# Mutating an antibody Fv against a molybdopterin synthase subunit

The target is the molybdopterin synthase sulfur carrier subunit from Cerasicoccus.

Target sequence: MKSVTMLYFAQLSAQAGCAEERWETDVSSLQELFAELKQQHTWTLSLNKVRFARNDAFCAADESFDDGDVLAIMPPMSGG

Starting Fv, numbered sequentially along each chain: VH: QVQLLESGAVLARPGTSVKISCKASGFLKKHFYIHWVKQRPGQGLEWIGGNDSRTNKIMYDPKFQGRVTITADTSTSTVFMELSSLRSEDTAVYYCARVILGIFMYWGQGTLVTVSS VL: DIQMTQSPSSLSASVGDRVTITCKASQDIRNALSWYQQKPEKAPKSLIYYADILEDGVPSRFSGSGSGTDYTLTISSLQPEDFATYYCLQSITFPPTFGGGTKVEIK

Predicted structure:
């Protein structure tokens, strides 16, 4: 069981009803975590449309995370 | 609801110091990055200092060289900025802001510091 | 450090006008650009991040665009509550740097 701090942006924050929350989970990867959060918050964005950050650094969806991490999920960014 | 509450306005004499507080509430406290921004009357926003998340070191704009110190008390979710050797050009509003992925997401209400002889 | 050149420094416009504000970075910032609105005697407020993502609650008349070094904030139909000063900020490299601001005034 891990306890993480979740940060949400833009439509993800609006749909979750909060910009920040504590989340407890047993899953090991960010993509599995996204599936839990999407179900709970009824998010409409699919996995391939969001970006993840772990402890203030962007990261890949297949990465693992640790107890106590701060995890951010952002909607798609334009090319640049 | 996320809030940053700054300490009250200060009237100070040249050559003295001021210490401004910024208390965070309504959010969970890991990786708590506060930056400070100065705004002189009628002027733009000027970055003063904050945590560099790549190195986890507090960095300062060279213009404030040696006069600014940023410290934190994580037990109270409070960050402080101390500005020493005050000058008339230090008269400004000082904002704290919570920075997330380079975005200044949440701002304090600002602290007016007036330096007069 | 990356220099941000914001233009114009001020403009006068009427309610209903389309307003365009630009920021130019001294080097490629790869869309790590955010826009802030500041009303008199108030703290700045986040509007747009990463060039074109609107903050929750920001009206759809606001939009951001651009890439590389050239970025634009557009207000499609100016409203009375939009008279304010607007700032861009780059966050691709430390330290973060603000543009000089654009004051939008009633004509």
């Amino acid at each position: 069981m891990k306890s993480v701090t979740m940060l949400y942006f833009a439509q993800l924050s609006a749909q979750a009803g909060c910009a920040e929350e504590r989340w407890e989970t047993d899953v090991s990867s960010l993509q599995e975590l996204f599936a839990e959060l999407k179900q709970q918050h009824t998010w409409t964005l699919s996995l391939n449309k969001v970006r993840f950050a772990r402890n203030d650094a962007f990261c890949a969806a297949d990465e693992s995370f640790d107890d106590g991490d701060v995890l951010a999920i952002m909607p798609p960014m334009s090319g640049g | 609801q996320v809030q940053l509450l700054e300490s009250g306005a200060v009237l100070a004499r040249p050559g003295t110091s001021v210490k401004i507080s910024c208390k965070a509430s309504g959010f969970l406290k890991k990786h708590f990055y506060i930056h400070w921004v100065k705004q002189r009357p009628g002027q733009g926003l000027e970055w003063i200092g904050g945590n560099d998340s790549r190195t986890n070191k507090i960095m300062y704009d060279p213009k404030f060289q040696g006069r600014v110190t940023i410290t934190a008390d994580t037990s109270t979710s409070t960050v402080f900025m101390e500005l020493s050797s005050l000058r008339s050009e230090d008269t400004a509003v000082y904002y704290c802001a919570r920075v997330i992925l380079g975005i200044f997401m949440y701002w304090g209400q600002g602290t007016l510091v007036t330096v007069s002889s | 450090d990356i220099q941000m050149t914001q233009s114009p420094s001020s403009l006068s416009a009427s309610v209903g006008d389309r307003v365009t504000i630009t920021c130019k970075a001294s080097q490629d910032i790869r869309n790590a650009l955010s826009w802030y609105q500041q009303k008199p005697e108030k703290a700045p407020k986040s509007l747009i991040y990463y060039a074109d993502i609107l903050e929750d609650g920001v009206p759809s008349r606001f939009s951001g665009s651009g890439s590389g070094t050239d970025y634009t904030l557009t207000i499609s139909s100016l409203q009375p509550e939009d008279f304010a000063t607007y700032y861009c900020l780059q966050s691709i490299t430390f330290p973060p740097t603000f543009g000089g601001g654009t004051k939008v005034e009633i004509k």

All structures and binding outcomes here are computed, not measured.

## 1. VH L to Y at position 101

VH L101, in CDR-H3, packs against target F9, A53, D56 and F58 and makes a backbone hydrogen bond to D56. The tyrosine variant is a drop, predicted to bind far worse than the starting design. No reliable pose emerges, so any explanation is tentative, but the ring may be too bulky here.

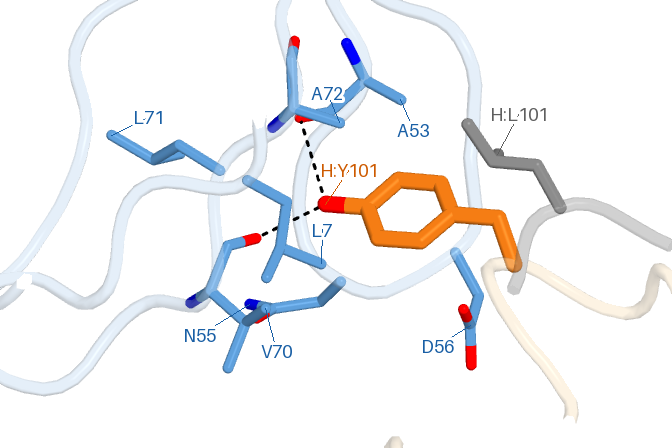
VH L to Y at position 101 near target A53, N55 and D56, with the old side chain gray, the new one orange and target residues blue. Only one of the repeated predictions is pictured each time, with dashes for its possible hydrogen bonds; the text follows the consensus of the predictions, so the two can differ.

## 2. VH L to A at position 101

This mutation trims the same leucine to a methyl group. The predicted call: far worse. Again the pose is uncertain. Alanine probably cannot cover the hydrophobic surface around target F9 and F58.

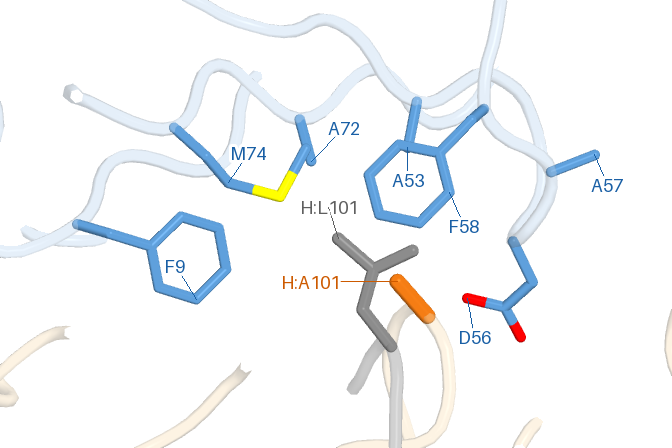
VH L to A at position 101, with target F9, A53 and F58.

## 3. VH L to I at position 101

Isoleucine matches the leucine's size and hydrophobicity but branches closer to the backbone. With it, the modelled hold on the target loosens drastically, and no dependable pose is found. That suggests shape matters here as well as greasiness.

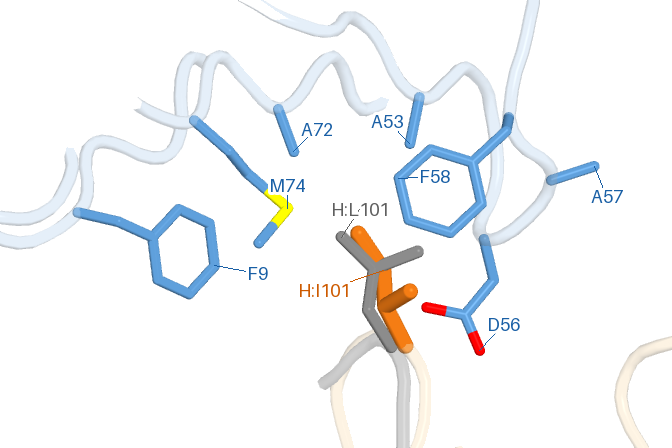
VH L to I at position 101, with target F9, D56 and F58.

## 4. VH K to A at position 29

VH K29, in CDR-H1, has no stable contact with the target. In the predictions, alanine appears to boost binding greatly, and this becomes the current lead.

A29 packs against target V70 and VH L28 gains packing on E20, while VH H31 loses N55 and V70. Removing a long, charged side chain plausibly lets the loop settle better against the target.

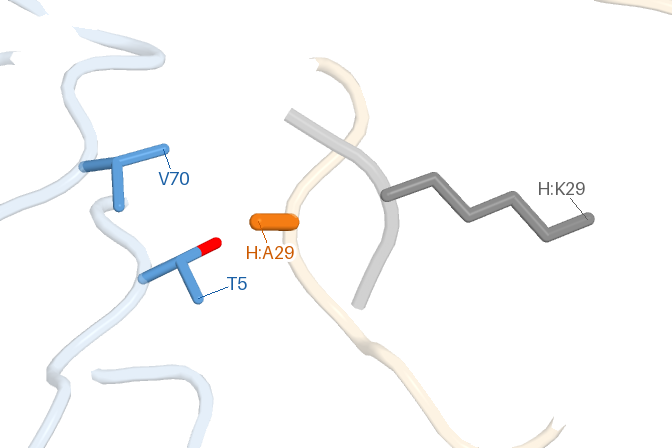
VH K to A at position 29, with target T5 and V70.

## 5. VH I to M at position 100

VH I100, in CDR-H3, rests on target strand residues L7 and F9. The methionine variant is a drop, with much weaker predicted binding than the current lead.

Methionine touches the same residues. Elsewhere, VH L101 picks up F9 and VL N31 loses a hydrogen bond to the target's S78 backbone. These shifts don't readily explain so large a loss, though methionine's flexibility may contribute.

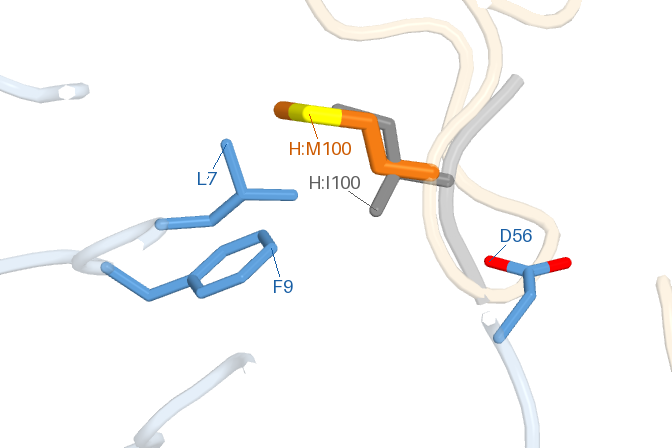
VH I to M at position 100, with target L7, F9 and D56.

## 6. VL N to I at position 31

VL N31, in CDR-L1, hydrogen-bonds to the backbone of target S78. The computed call on isoleucine: better, so it joins the current lead.

I31 packs against target M77 instead. Covering a methionine side chain may be worth more than a loop hydrogen bond that competes with water.

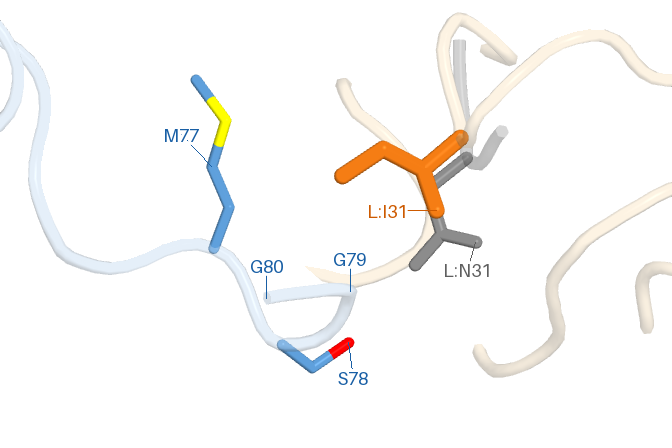
VL N to I at position 31, with target M77, S78 and G79.

## 7. VH R to Q at position 54

VH R54, in CDR-H2, makes no lasting target contact. With glutamine, the predicted hold is essentially unchanged, and the current lead stays.

Q54 does hydrogen-bond to the backbone of target D56, but that may only replace bonds to water.

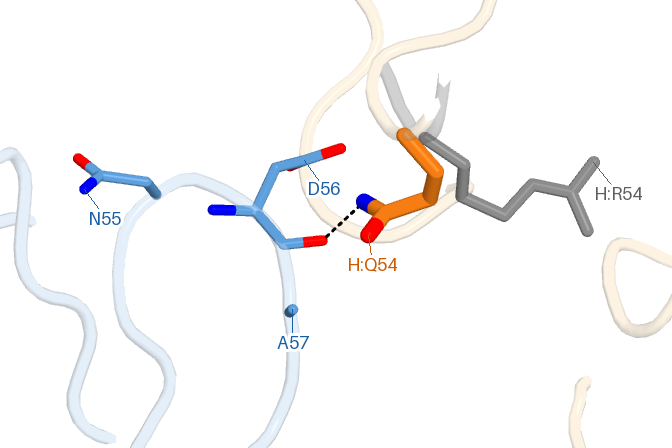
VH R to Q at position 54, with target N55, D56 and A57.

## 8. VH L to V at position 28, R to Q at position 54 and K to E at position 57; VL A to V at position 32

VH L28, in CDR-H1, packs on target E20 and E21 and makes a backbone hydrogen bond to E20. VH R54 and K57 (CDR-H2) and VL A32 (CDR-L1) have no consistent contacts. Together, the mutations appear to boost predicted binding, and all four enter the current lead.

V28 keeps the leucine's contacts and adds target T5 and R22, while Q54 bonds to the backbone of N55 and D56. VH E57 and VL V32 remain out of steady contact. VH L101 and I103 gain packing on F9, and VH A29 loses V70.

Valine may suit lying along the target strand, but no single mutation can take the credit. Glutamine alone was neutral in step 7.

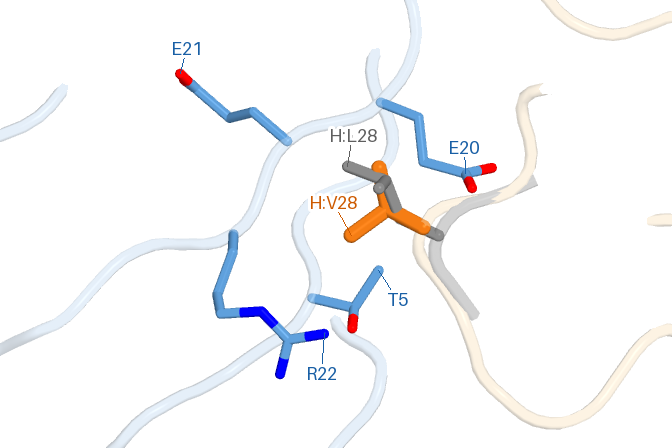
VH L to V at position 28, with target T5, E20, E21 and R22.

## 9. VL D to Y at position 52

VL D52, in CDR-L2, touches target S78 and hydrogen-bonds to its side chain and backbone. The tyrosine variant is predicted to bring no gain and no loss, so it isn't kept.

Y52 packs along target M77, S78 and G79, while VH I103 loses F9. The wider packing seems to roughly offset the lost hydrogen bonds.

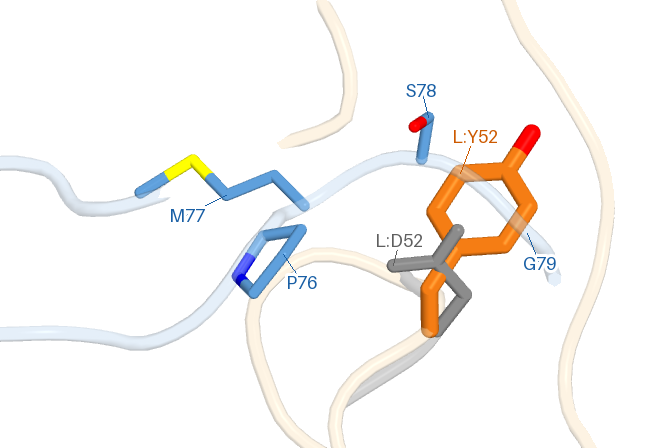
VL D to Y at position 52, with target M77, S78 and G79.

## 10. VL Y to W at position 50

VL Y50, in CDR-L2, sits against target F58, M74 and M77. The modelled call on tryptophan: worse.

W50 keeps those partners and reaches F9, but VL D56 loses target A10. The larger ring may nudge the rest of the loop out of place.

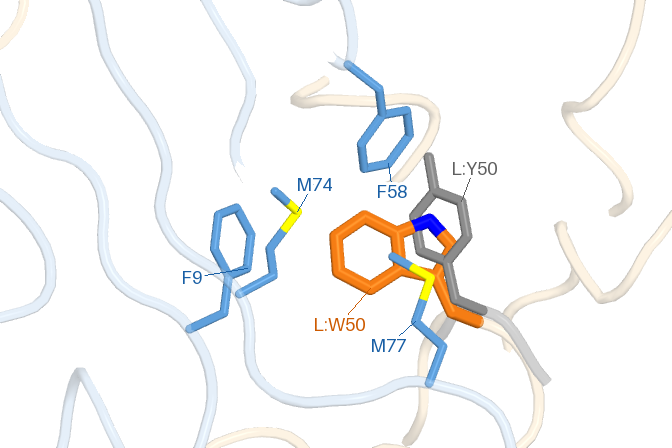
VL Y to W at position 50, with target F9, F58, M74 and M77.

## 11. VH L to D at position 101

In the current lead, VH L101 touches target M74 as well as its original partners. With aspartate, the predicted hold loosens sharply, and no trustworthy pose remains. A carboxylate would likely be costly to bury among hydrophobic residues, especially beside the target's acidic D56.

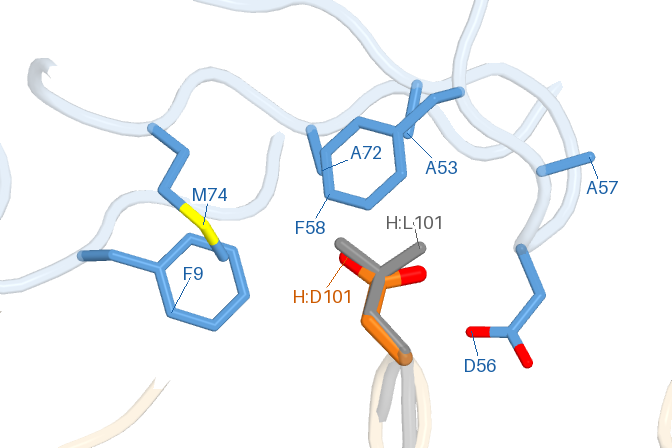
VH L to D at position 101, laid onto the earlier design's pose, with target F9, D56, F58 and M74.

## 12. VH S to Y at position 53

VH S53, in CDR-H2, packs against target D56 and hydrogen-bonds to it. Tyrosine appears to compromise binding in the model.

Y53 only grazes D56, VH Q54 loses its bond to that residue's backbone, and VH I103 loses F9. Serine probably places its hydroxyl at a close range that a long aromatic side chain cannot match.

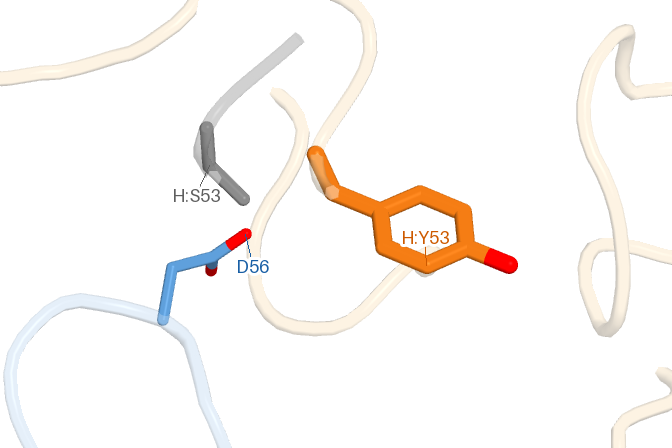
VH S to Y at position 53, with target D56 and the old binder laid onto the new pose.

## 13. VH L to M at position 101; VL I to L at position 31, D to Y at position 52 and D to P at position 56

VH L101 occupies its hydrophobic patch, VL I31 touches target M77 and G79, and VL D52 bonds to S78. VL D56, in CDR-L2, packs on target A10 and helix residue A14. The combined variant is a drop, predicted to bind worse.

VH M101 keeps the backbone bond and gains A57 but loses F9 and M74. VL L31 has no steady contact, Y52 packs on M77 and S78, and P56 retains only A10. Lost hydrophobic packing is a plausible cause. The tyrosine was neutral alone, which points toward the other mutations without singling one out.

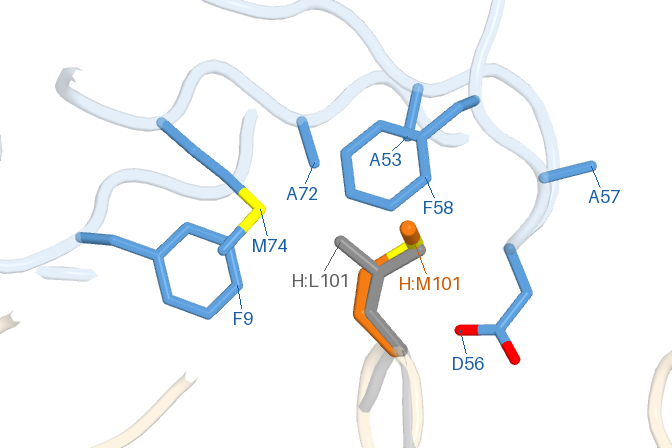
VH L to M at position 101, with target F9, A57, F58 and M74.

## 14. VH F to I at position 27

VH F27, in CDR-H1, only brushes target E20. The predicted call on isoleucine: no real difference, so phenylalanine stays.

I27 is just as marginal a contact, though VH A29 regains target V70. The ring apparently contributes little.

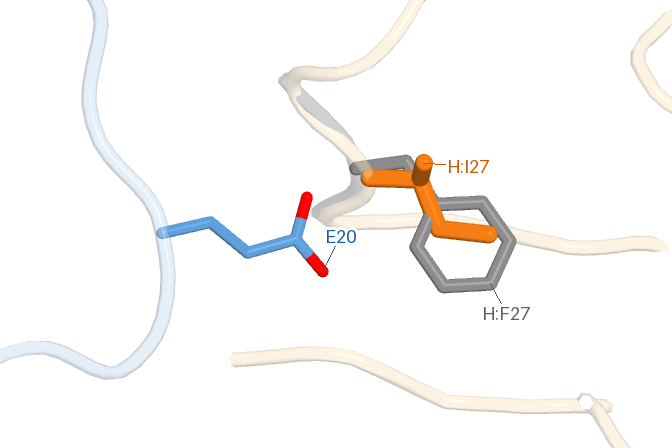
VH F to I at position 27, with target E20.

## 15. VH A to L at position 29

VH A29 now makes a backbone hydrogen bond to target E20. With leucine, the computed hold loosens.

L29 has no stable contact, and VH V28 loses both its bond to E20 and its packing on E20 and E21. VH H31 and F32 pick up V70, and F32 also reaches L7. As with lysine, a larger side chain seems to keep this loop from its best fit.

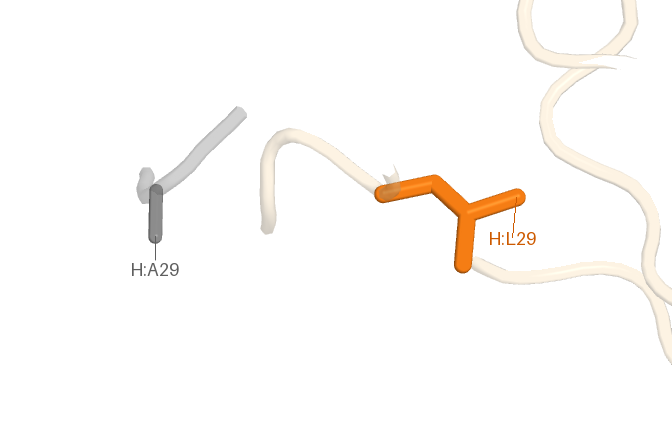
VH A to L at position 29, with the old binder laid onto the new pose and no target residue close enough to draw.

## The best design and what the target wants

The best design is the lead from step 8, predicted to bind far better than the start, with a confidently modelled interface. It carries VH V28, A29, Q54 and E57, and VL I31 and V32.

Final Fv: VH: QVQLLESGAVLARPGTSVKISCKASGFVAKHFYIHWVKQRPGQGLEWIGGNDSQTNEIMYDPKFQGRVTITADTSTSTVFMELSSLRSEDTAVYYCARVILGIFMYWGQGTLVTVSS VL: DIQMTQSPSSLSASVGDRVTITCKASQDIRIVLSWYQQKPEKAPKSLIYYADILEDGVPSRFSGSGSGTDYTLTISSLQPEDFATYYCLQSITFPPTFGGGTKVEIK

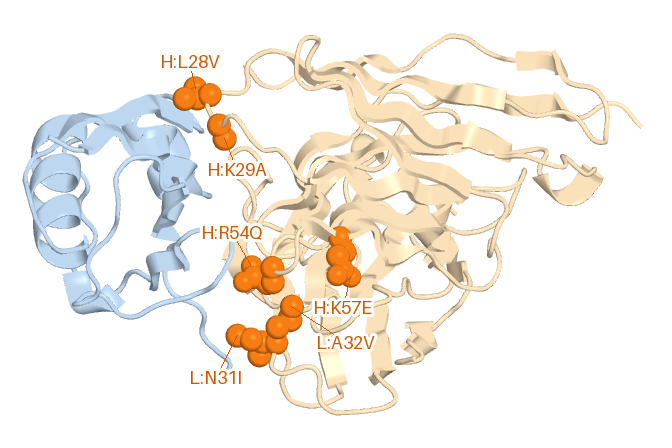
The final complex, with the target pale blue, the binder pale orange and side chains that differ from the start as orange spheres.

The predictions favor closely fitted hydrophobic side chains over target F9, F58, M74 and M77. That means leucine at VH 101, isoleucine at VH 100 and VL 31, and tyrosine at VL 50. VH I103, VH M105 and VL Y49 also cover F9, but were never varied.

Around that patch, they favor small residues that allow close hydrogen bonds: serine at VH 53 for target D56, and alanine at VH 29, whose backbone joins that of VH V28 in bonding to target E20. VH R98, also untested, adds a salt bridge to E20. VH 27, VH 54 and VL 52 each tolerate the alternative tried.

The modelled results argue against added bulk at VH 29, VH 53 or VL 50, methionine at VH 100, and a change of size, branching or charge at VH 101.